# A helical minibinder against a bacterial JAB domain-containing protein

The starting design has 74 residues and lays two helices, joined by a loop, across a bacterial JAB domain-containing protein. The structures are models and the effects on binding are predictions, none of them measured.

Target sequence: MVDVYLSLPAFLTMVSSAAEVYRQETVGYLVGYPTKSNFVVEYAVPFQAVDSSDSVVYVDENRTARINRIINRLAEGLEIVGTFHSHAGLGSRKALPLPSEADVNHVLPDEIELIVALNPKKKEVRWQEGNYTVYGTVDDLHVEIGGFMRTGSGRGWKRLHINCSPITGVRP

Starting design: DFERELEEARRELERIRDRILRELEEENRERGRNYNIEVFQRFMEDYQRRAVEHRIRIHLLDLDRDRDRDRRRR

The two are predicted to dock like this:
């Protein structure tokens, strides 16, 4: 089982950036470091919104290298460990914190992908651990964060166990 | 009781910290990685502190709920 440990700053950035423009997909970088069997995510860096829907948002070497240089200069020991994106519920369709086939195909080997699923709030829910996820309510939204990474060289993937004790508390 | 549960939670976070620390040190020594141990220690300090503070906050909210329930018995 692979654990992801989210800092409070990373959690807040992911949730707030995803919620800011609910009906538009938010995409960004996860910054931290892998361990032997886990990942630490200290920051999330959302991509800046663009006015044109024709803009292509993808990871390229020049953007990645610039971000790496900035991180190395300001906060040594951190690197890009993957990306995150959001799913928003529309009408009767519920957003899930699970990857589509396209999501899996776009994730790089040895990187993680986190999914912020947003839906209209139905009732107040205290932030807590779910099935491999962290979920709760804020403002008018129900939010659930899940994650995955690829297994081997094929099309297989596995769920990541999301931990954010600063927002869920510590279980006995 | 709450104090025992809180102490158990603190120990669990310490075990997680120690396990990850060993993994980072191993990767540095055995695979020539250059993980910054101090960065991780600072991360884990903040992570533990916030998690414990949140657990206490939840406990205090539960105590207030119990006190409100007792008043409604009149």
């Amino acid at each position: 089982m692979v654990d992801v440990y989210l800092s409070l700053p990373a959690f807040l950035t992911m949730v707030s950036s995803a919620a800011e423009v609910y009906r538009q997909e938010t995409v960004g970088y996860l910054v931290g470091y892998p361990t032997k069997s886990n990942f630490v995510v200290e920051y999330a860096v959302p991509f800046q919104a663009v006015d044109s829907s024709d803009s292509v948002v993808y990871v390229d070497e020049n953007r990645t290298a610039r971000i790496n240089r900035i991180i190395n200069r300001l906060a040594e020991g951190l690197e890009i460990v993957g990306t995150f994106h959001s799913h928003a519920g529309l009408g009767s369709r519920k957003a899930l914190p699970l990857p589509s086939e396209a999501d899996v195909n776009h994730v790089l080997p040895d990187e993680i992908e986190l999914i912020v699923a947003l839906n209209p709030k139905k009732k107040e829910v205290r932030w807590q651990e779910g099935n491999y996820t962290v979920y709760g309510t804020v403002d008018d939204l129900h939010v659930e964060i899940g994650g995955f990474m690829r297994t081997g060289s094929g099309r297989g993937w596995k769920r990541l166990h999301i931990n954010c004790s600063p927002i869920t508390g510590v279980r006995p | 009781d709450f104090e025992r549960e809180l102490e158990e939670a603190r120990r669990e976070l310490e075990r997680i910290r120690d396990r990850i620390l060993r993994e980072l040190e191993e990767e540095n020594r055995e695979r020539g990685r250059n993980y910054n141990i101090e960065v991780f220690q600072r991360f884990m300090e903040d992570y533990q502190r916030r998690a414990v503070e949140h657990r206490i906050r939840i406990h205090l909210l539960d105590l207030d709920r119990d006190r409100d329930r007792d008043r409604r018995r009149r």

The binder's first helix runs from the target's Val170, past Tyr5, to the loop around Thr35 and Lys36. Its second helix sets Phe40 and Phe43 against the target's Val40 and neighboring residues, places Tyr47 between the target's Tyr5 and Ser165, and reaches as far as the target's Arg126. Each design is compared with the best so far, the reference, which begins as this starting design.

## Around the target's Val170 and the interface rim

With A9S, R33Y, V52M and R65Y, predicted binding is about equal to that of the reference. In the first helix, Ser9 exchanges alanine's packing on target Val170 for a hydrogen bond to its backbone. Binder positions 33, in the loop, and 52, in the second helix, have no steady contact before or after. Tyr65 removes a positive charge from beside target Arg126, with no evident net benefit. The edits are not kept.

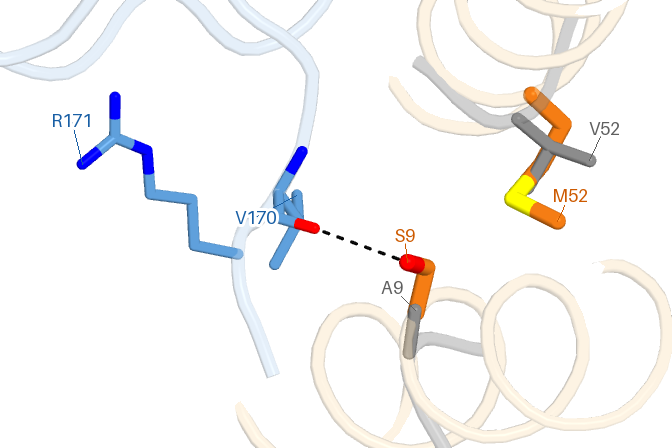
A9S and V52M with target Val170 and Arg171, showing old side chains in gray, new ones in orange and target residues in blue. Here and below, any dashes link polar atoms that lie close in one sampled model; some don't hold up in repeat predictions, and the text doesn't count them.

If R33I is introduced alone, the predicted verdict is no real change. Neither arginine nor isoleucine holds a steady contact from this loop position, so there is probably little to gain or lose. The reference stands.

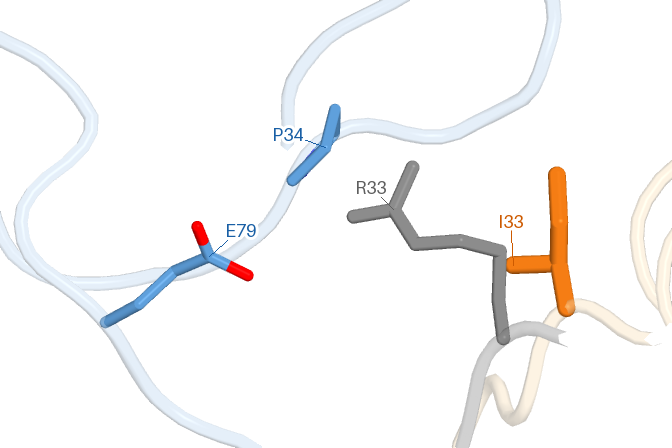
R33I with target Pro34 and Glu79.

In the model, R55Q makes the binder stickier toward the target. Arg55, in the second helix, only grazes target Gly169, Val170 and Pro172. Gln55 hydrogen-bonds to the Val170 backbone, and binder Glu12 now packs on Val170 too. The shorter, neutral amide seems better placed to meet an exposed stretch of main chain. This design becomes the reference.

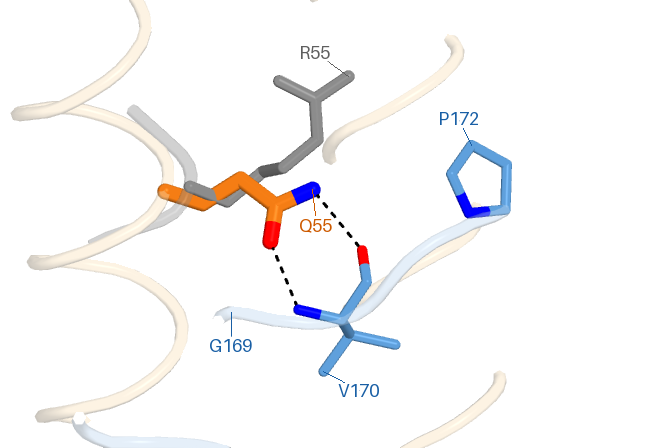
R55Q with target Gly169, Val170 and Pro172.

For E8D, I20M, D62G and R65D together, predicted affinity declines from the reference. Met20 keeps isoleucine's packing on target Tyr5 and Thr35 and adds Val40. However, the shorter Asp8 leaves target Pro172, Gly62 gives up the salt bridge to target Arg126, and Asp65 forms no steady replacement. Binder Glu12 and Leu13 also lose target Val170, and binder Arg19 loses its bond to Tyr5. These losses plausibly outweigh the gains, and the set is dropped.

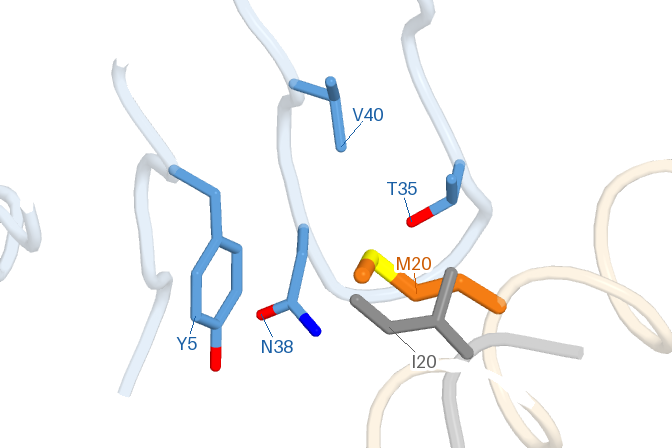
I20M with target Tyr5, Thr35, Asn38 and Val40.

## The second helix on the target's strands

With L13R, F40V, D62N and R65H, binding is predicted to be far worse than the reference's. The variant has no reliable bound model, so I can only point to what is replaced: Leu13 packs on target Val170, Phe40 on target Tyr33 and Val40, and Asp62 pairs with target Arg126. Charging one hydrophobic contact, shrinking another and neutralizing a salt bridge could each hurt. None of the edits is kept.

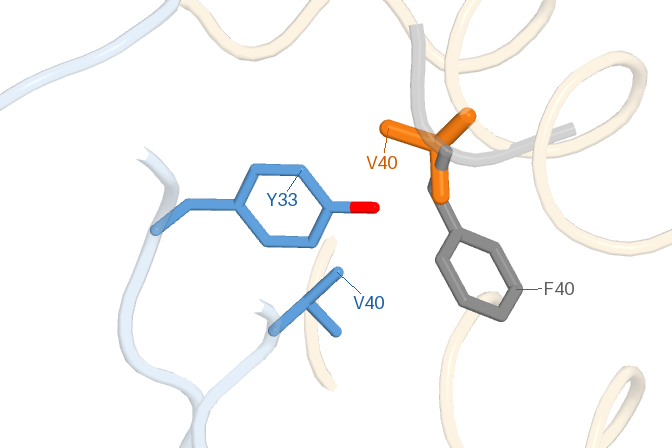
F40V with target Tyr33 and Val40.

If F43Y is introduced, the predicted verdict is a large impairment. Phe43 packs on target Tyr5, Ser7, Val40 and Glu42. The tyrosine trades the packing on Tyr5 for a hydrogen bond to its backbone, while binder Phe40 loses target Val40 and the first helix's contacts shift. My reading is that the site has too little room for the added hydroxyl, and the new bond does not repay the disturbance. The edit is discarded.

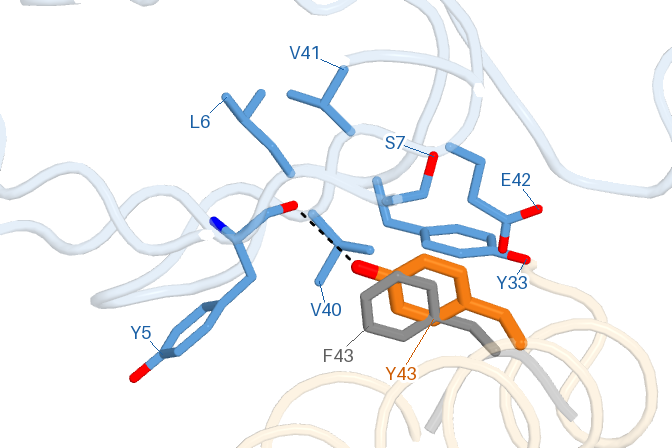
F43Y with target Tyr5, Ser7, Val40 and Glu42 among the surrounding residues.

V39R, F43T, R50D and L61E, all in the second helix, together make the modeled binder stickier. Where Val39 hardly reaches the target, Arg39 forms a salt bridge with target Glu42, hydrogen-bonds to target Tyr43 and packs on Leu78. Thr43 gives up the ring's broad packing but hydrogen-bonds to Glu42. Asp50 keeps target Pro166 while losing Leu8, and Glu61 makes a salt bridge to target Arg126 where leucine had no steady contact.

Better charge and hydrogen-bond matching is a reasonable explanation, even though binder Glu26 loses its salt bridge to target Lys36. No single edit can take the credit. All four are carried forward with R55Q as the new reference.

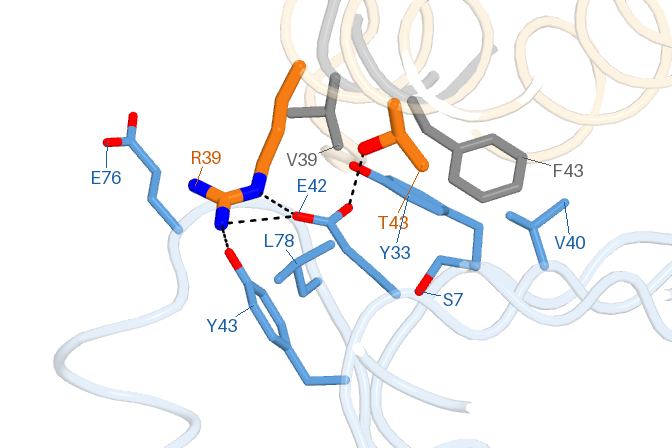
F43T and V39R with target residues including Val40, Glu42, Tyr43 and Leu78.

## The binder's loop and its flanking helices

For R33K, predicted affinity shows no real departure from the reference. In this reference, binder Arg33 forms a salt bridge with target Glu79, and lysine preserves it, as one would expect of another long, positive side chain. Arginine stays.

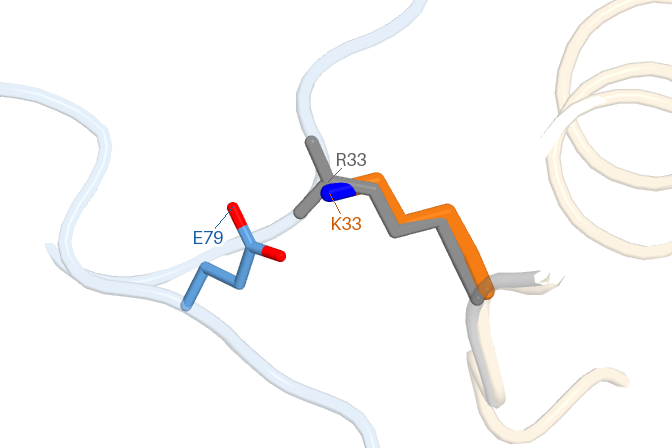
R33K with target Glu79.

With Y35T, predicted binding is about equal to the reference's. The loop's Tyr35 packs on target Tyr33, Pro34 and Glu79 and hydrogen-bonds to Glu79, whereas threonine retains only the Tyr33 contact. Binder Arg33 picks up the Pro34 backbone and packs on Glu79, which may compensate. The edit is not adopted.

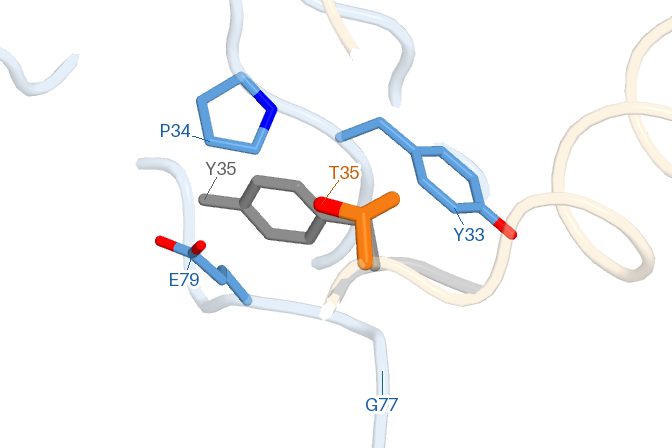
Y35T with target Tyr33, Pro34, Gly77 and Glu79.

If N34H is introduced, the predicted verdict is essentially no change. Asparagine and histidine both just brush target Gly77, so this loop side chain probably contributes little. The reference is unchanged.

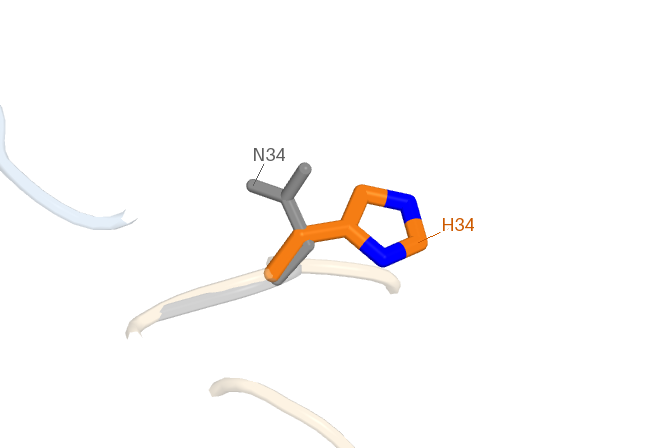
N34H, with no target residue close enough to be drawn.

In the model, R19Q, R33K, F40Q and Q55G make the binder far less sticky. Gln19 loses the hydrogen bond to target Tyr5, Lys33 drifts from target Glu79, and Gly55 loses the bond to the target's Val170 backbone. Gln40 hydrogen-bonds to target Tyr33 and Glu42 but no longer packs on Val40. Since R33K alone is neutral, I suspect the other edits, particularly the loss of the ring at 40 and the amide at 55, though this design cannot separate them. It is set aside.

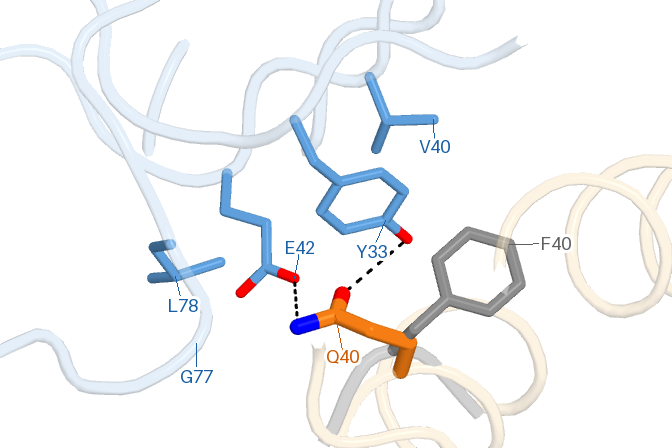
F40Q with target Tyr33, Val40, Glu42, Gly77 and Leu78.

For E23Q, predicted affinity stays level with the reference. Glu23, in the first helix, hydrogen-bonds to target Thr35, Ser37 and Asn38, and glutamine keeps those partners, losing only a bond to the Ser37 backbone. The partners are neutral, so hydrogen bonding likely matters more here than charge. Glutamate is retained.

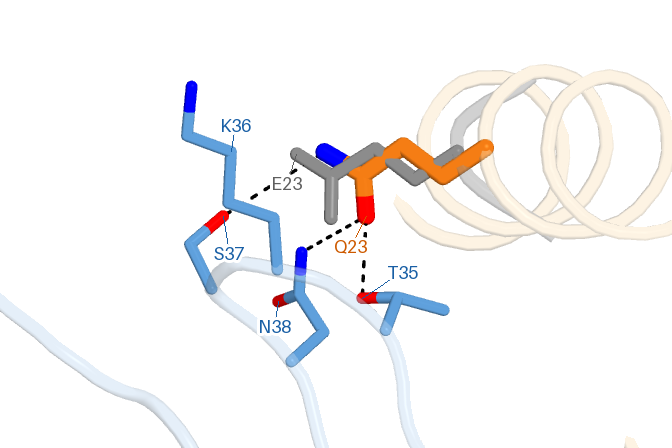
E23Q with target Thr35, Lys36, Ser37 and Asn38.

## Across the target's Tyr5, Tyr33 and Glu42

With I16M, R19W, M44Y and Y47W, predicted binding falls far below the reference's. Met16 still packs on target Tyr5, but Trp19 loses the hydrogen bond to it, and Tyr44 loses methionine's contact with target Val40. Trp47 packs broadly and bonds to the target's Leu6 backbone, yet lacks tyrosine's hydrogen bonds to the side chain and backbone of target Ser165. Backbone bonds from binder Asn36 to target Gly77 and binder Phe40 to target Tyr33 also disappear. The added bulk may unseat the second helix, and the edits are dropped.

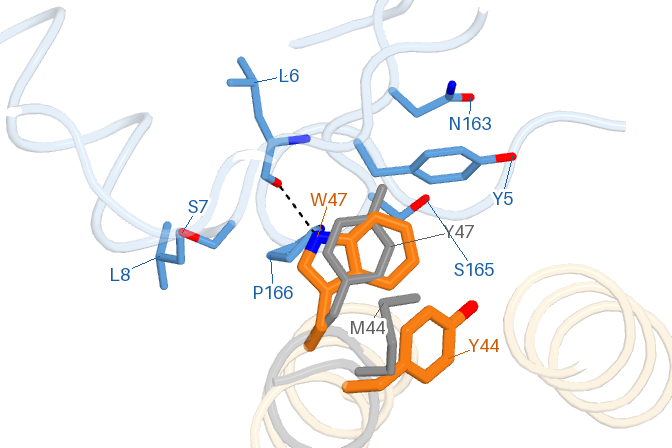
Y47W and M44Y with target residues including Tyr5, Leu6, Ser165 and Pro166.

If Y35F is introduced, the predicted verdict is no appreciable change. Phenylalanine keeps the loop's packing on target Tyr33, Pro34 and Glu79 and loses the hydrogen bond to Glu79. As with threonine here, that bond appears dispensable. The reference keeps its tyrosine.

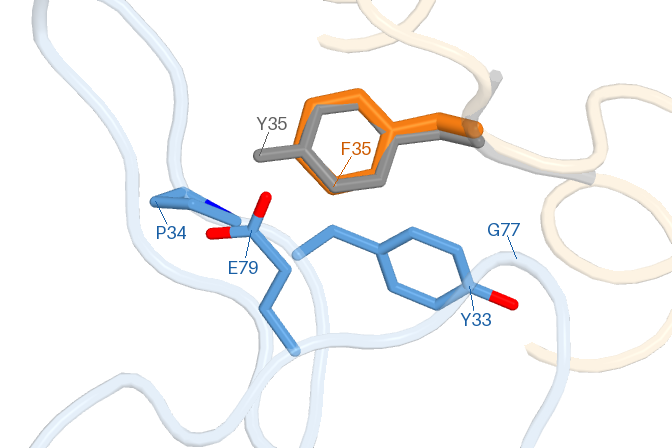
Y35F with target Tyr33, Pro34, Gly77 and Glu79.

R39V, Y47D, H54I and Q55R make the modeled binder far less sticky. No dependable pose emerges, so the new contacts are unknown. The edits replace side chains that, in the reference, engage target Glu42 (Arg39), Tyr5 and Ser165 (Tyr47), Pro166 through Thr168 (His54) and Val170 (Gln55). Positions 39 and 55 merely revert to residues that bind in the starting model, so I suspect 47 and 54 most. Nothing is carried forward.

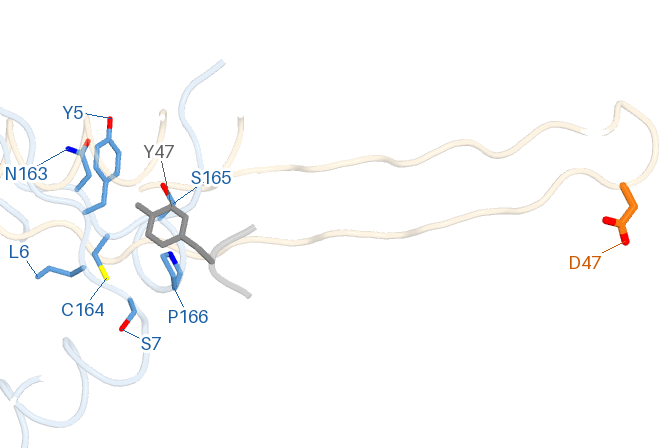
Y47D, with the variant laid onto the earlier design's pose, beside target residues including Tyr5, Leu6, Ser165 and Pro166.

For R39W, predicted affinity is about that of the reference. Tryptophan gives up the salt bridge to target Glu42 and the hydrogen bond to target Tyr43, and packs on target Ala75 and Leu78. Hydrophobic contact seems able to stand in for the polar bonds, so the salt bridge itself looks optional. Arg39 stays.

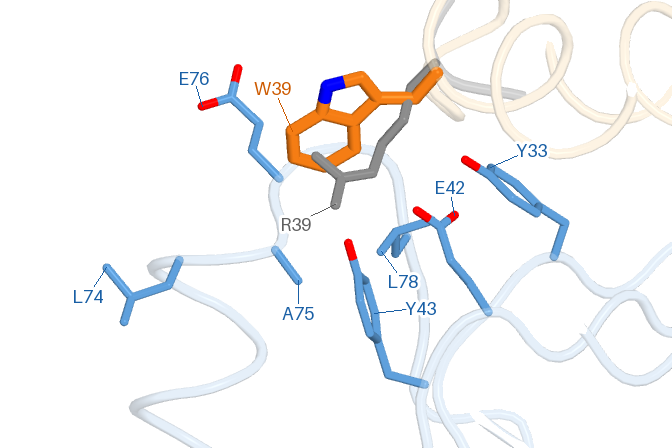
R39W with target residues including Glu42, Tyr43, Ala75 and Leu78.

With A9G, R19V, R39Y and E61Y, predicted binding again matches the reference's. Tyr39 packs on target Glu42 and keeps the hydrogen bond to target Tyr43. Gly9 loosens from target Val170, Val19 loses the bond to target Tyr5, and Tyr61 loses the salt bridge to target Arg126. New packing by binder Tyr47, Gln55 and Ile58 may offset this, but none of the lost contacts appears essential. The reference holds.

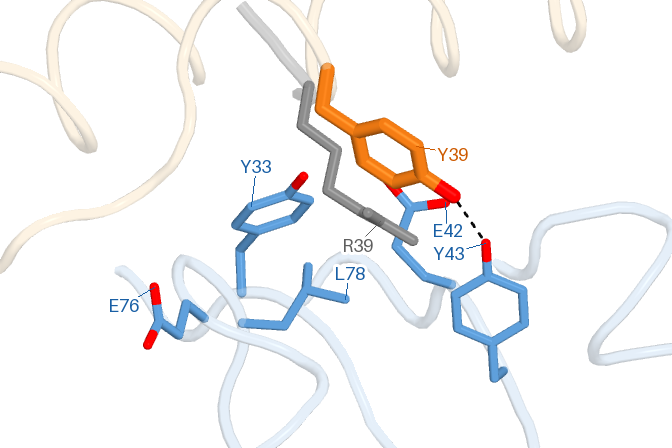
R39Y with target Tyr33, Glu42, Tyr43, Glu76 and Leu78.

If R39V, T43F, Y47D and E61L are introduced, the predicted verdict is a large impairment. The model finds no trustworthy placement for the binder. The edits at 39, 43 and 61 restore starting residues, so this design differs from the earlier R55Q reference only by Asp47 and Asp50. That points toward Y47D without isolating it: a short, charged side chain is unlikely to replace a ring lying against target Tyr5 and Pro166. The set is rejected.

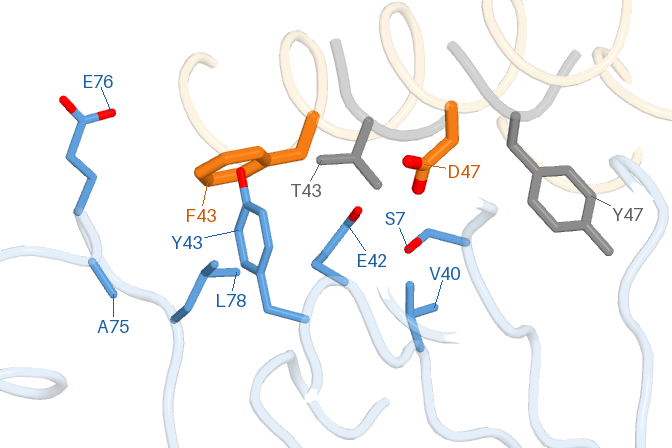
Y47D and T43F with target residues including Ser7, Val40, Glu42 and Tyr43.

## The whole interface

The best design carries V39R, F43T, R50D, R55Q and L61E. It is predicted to bind better than the starting design, and its modeled interface is confident.

Final design: DFERELEEARRELERIRDRILRELEEENRERGRNYNIERFQRTMEDYQRDAVEHQIRIHLEDLDRDRDRDRRRR

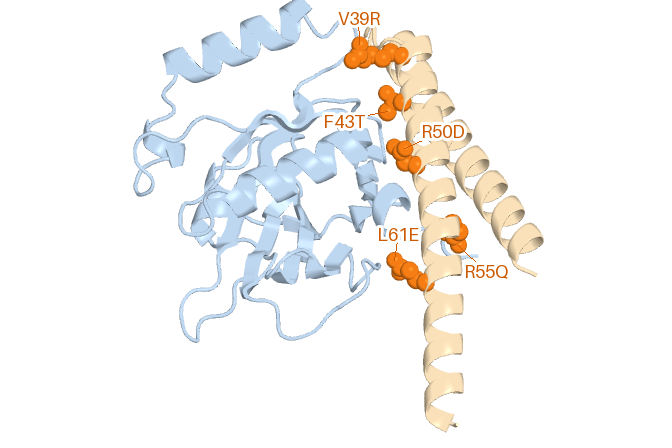
The whole final complex, with the target in pale blue, the binder in pale orange and side chains that differ from the start as orange spheres.

The predictions favor a second helix with Phe40 against target Tyr33 and Val40, and Tyr47 packed between target Tyr5 and Pro166 while hydrogen-bonding to Ser165. Every design that replaces either is predicted to bind far worse, though always with other edits present. The clearest single gain is glutamine at binder position 55, bonding to the target's Val170 backbone.

They also favor, as a group, Arg39 and Thr43 facing target Glu42, Asp50 on target Pro166, and Glu61 joining Asp62 at target Arg126. Within that group, position 39 accepts large aromatics too, and the salt bridge from 61 appears optional. In the first helix, the best model keeps hydrophobic Leu13, Ile16 and Ile20 along target Val170, Tyr5 and Val40, with glutamate or glutamine at 23 for the target's Thr35, Ser37 and Asn38. Binder loop positions 33 to 35 tolerate the substitutions tried singly.

The predictions argue most directly against tyrosine at binder position 43 and, less directly, against aspartate or tryptophan at 47, valine or glutamine at 40, and loss of the acid at 62. A new hydrogen bond is of doubtful value on this target when it displaces the packing around it.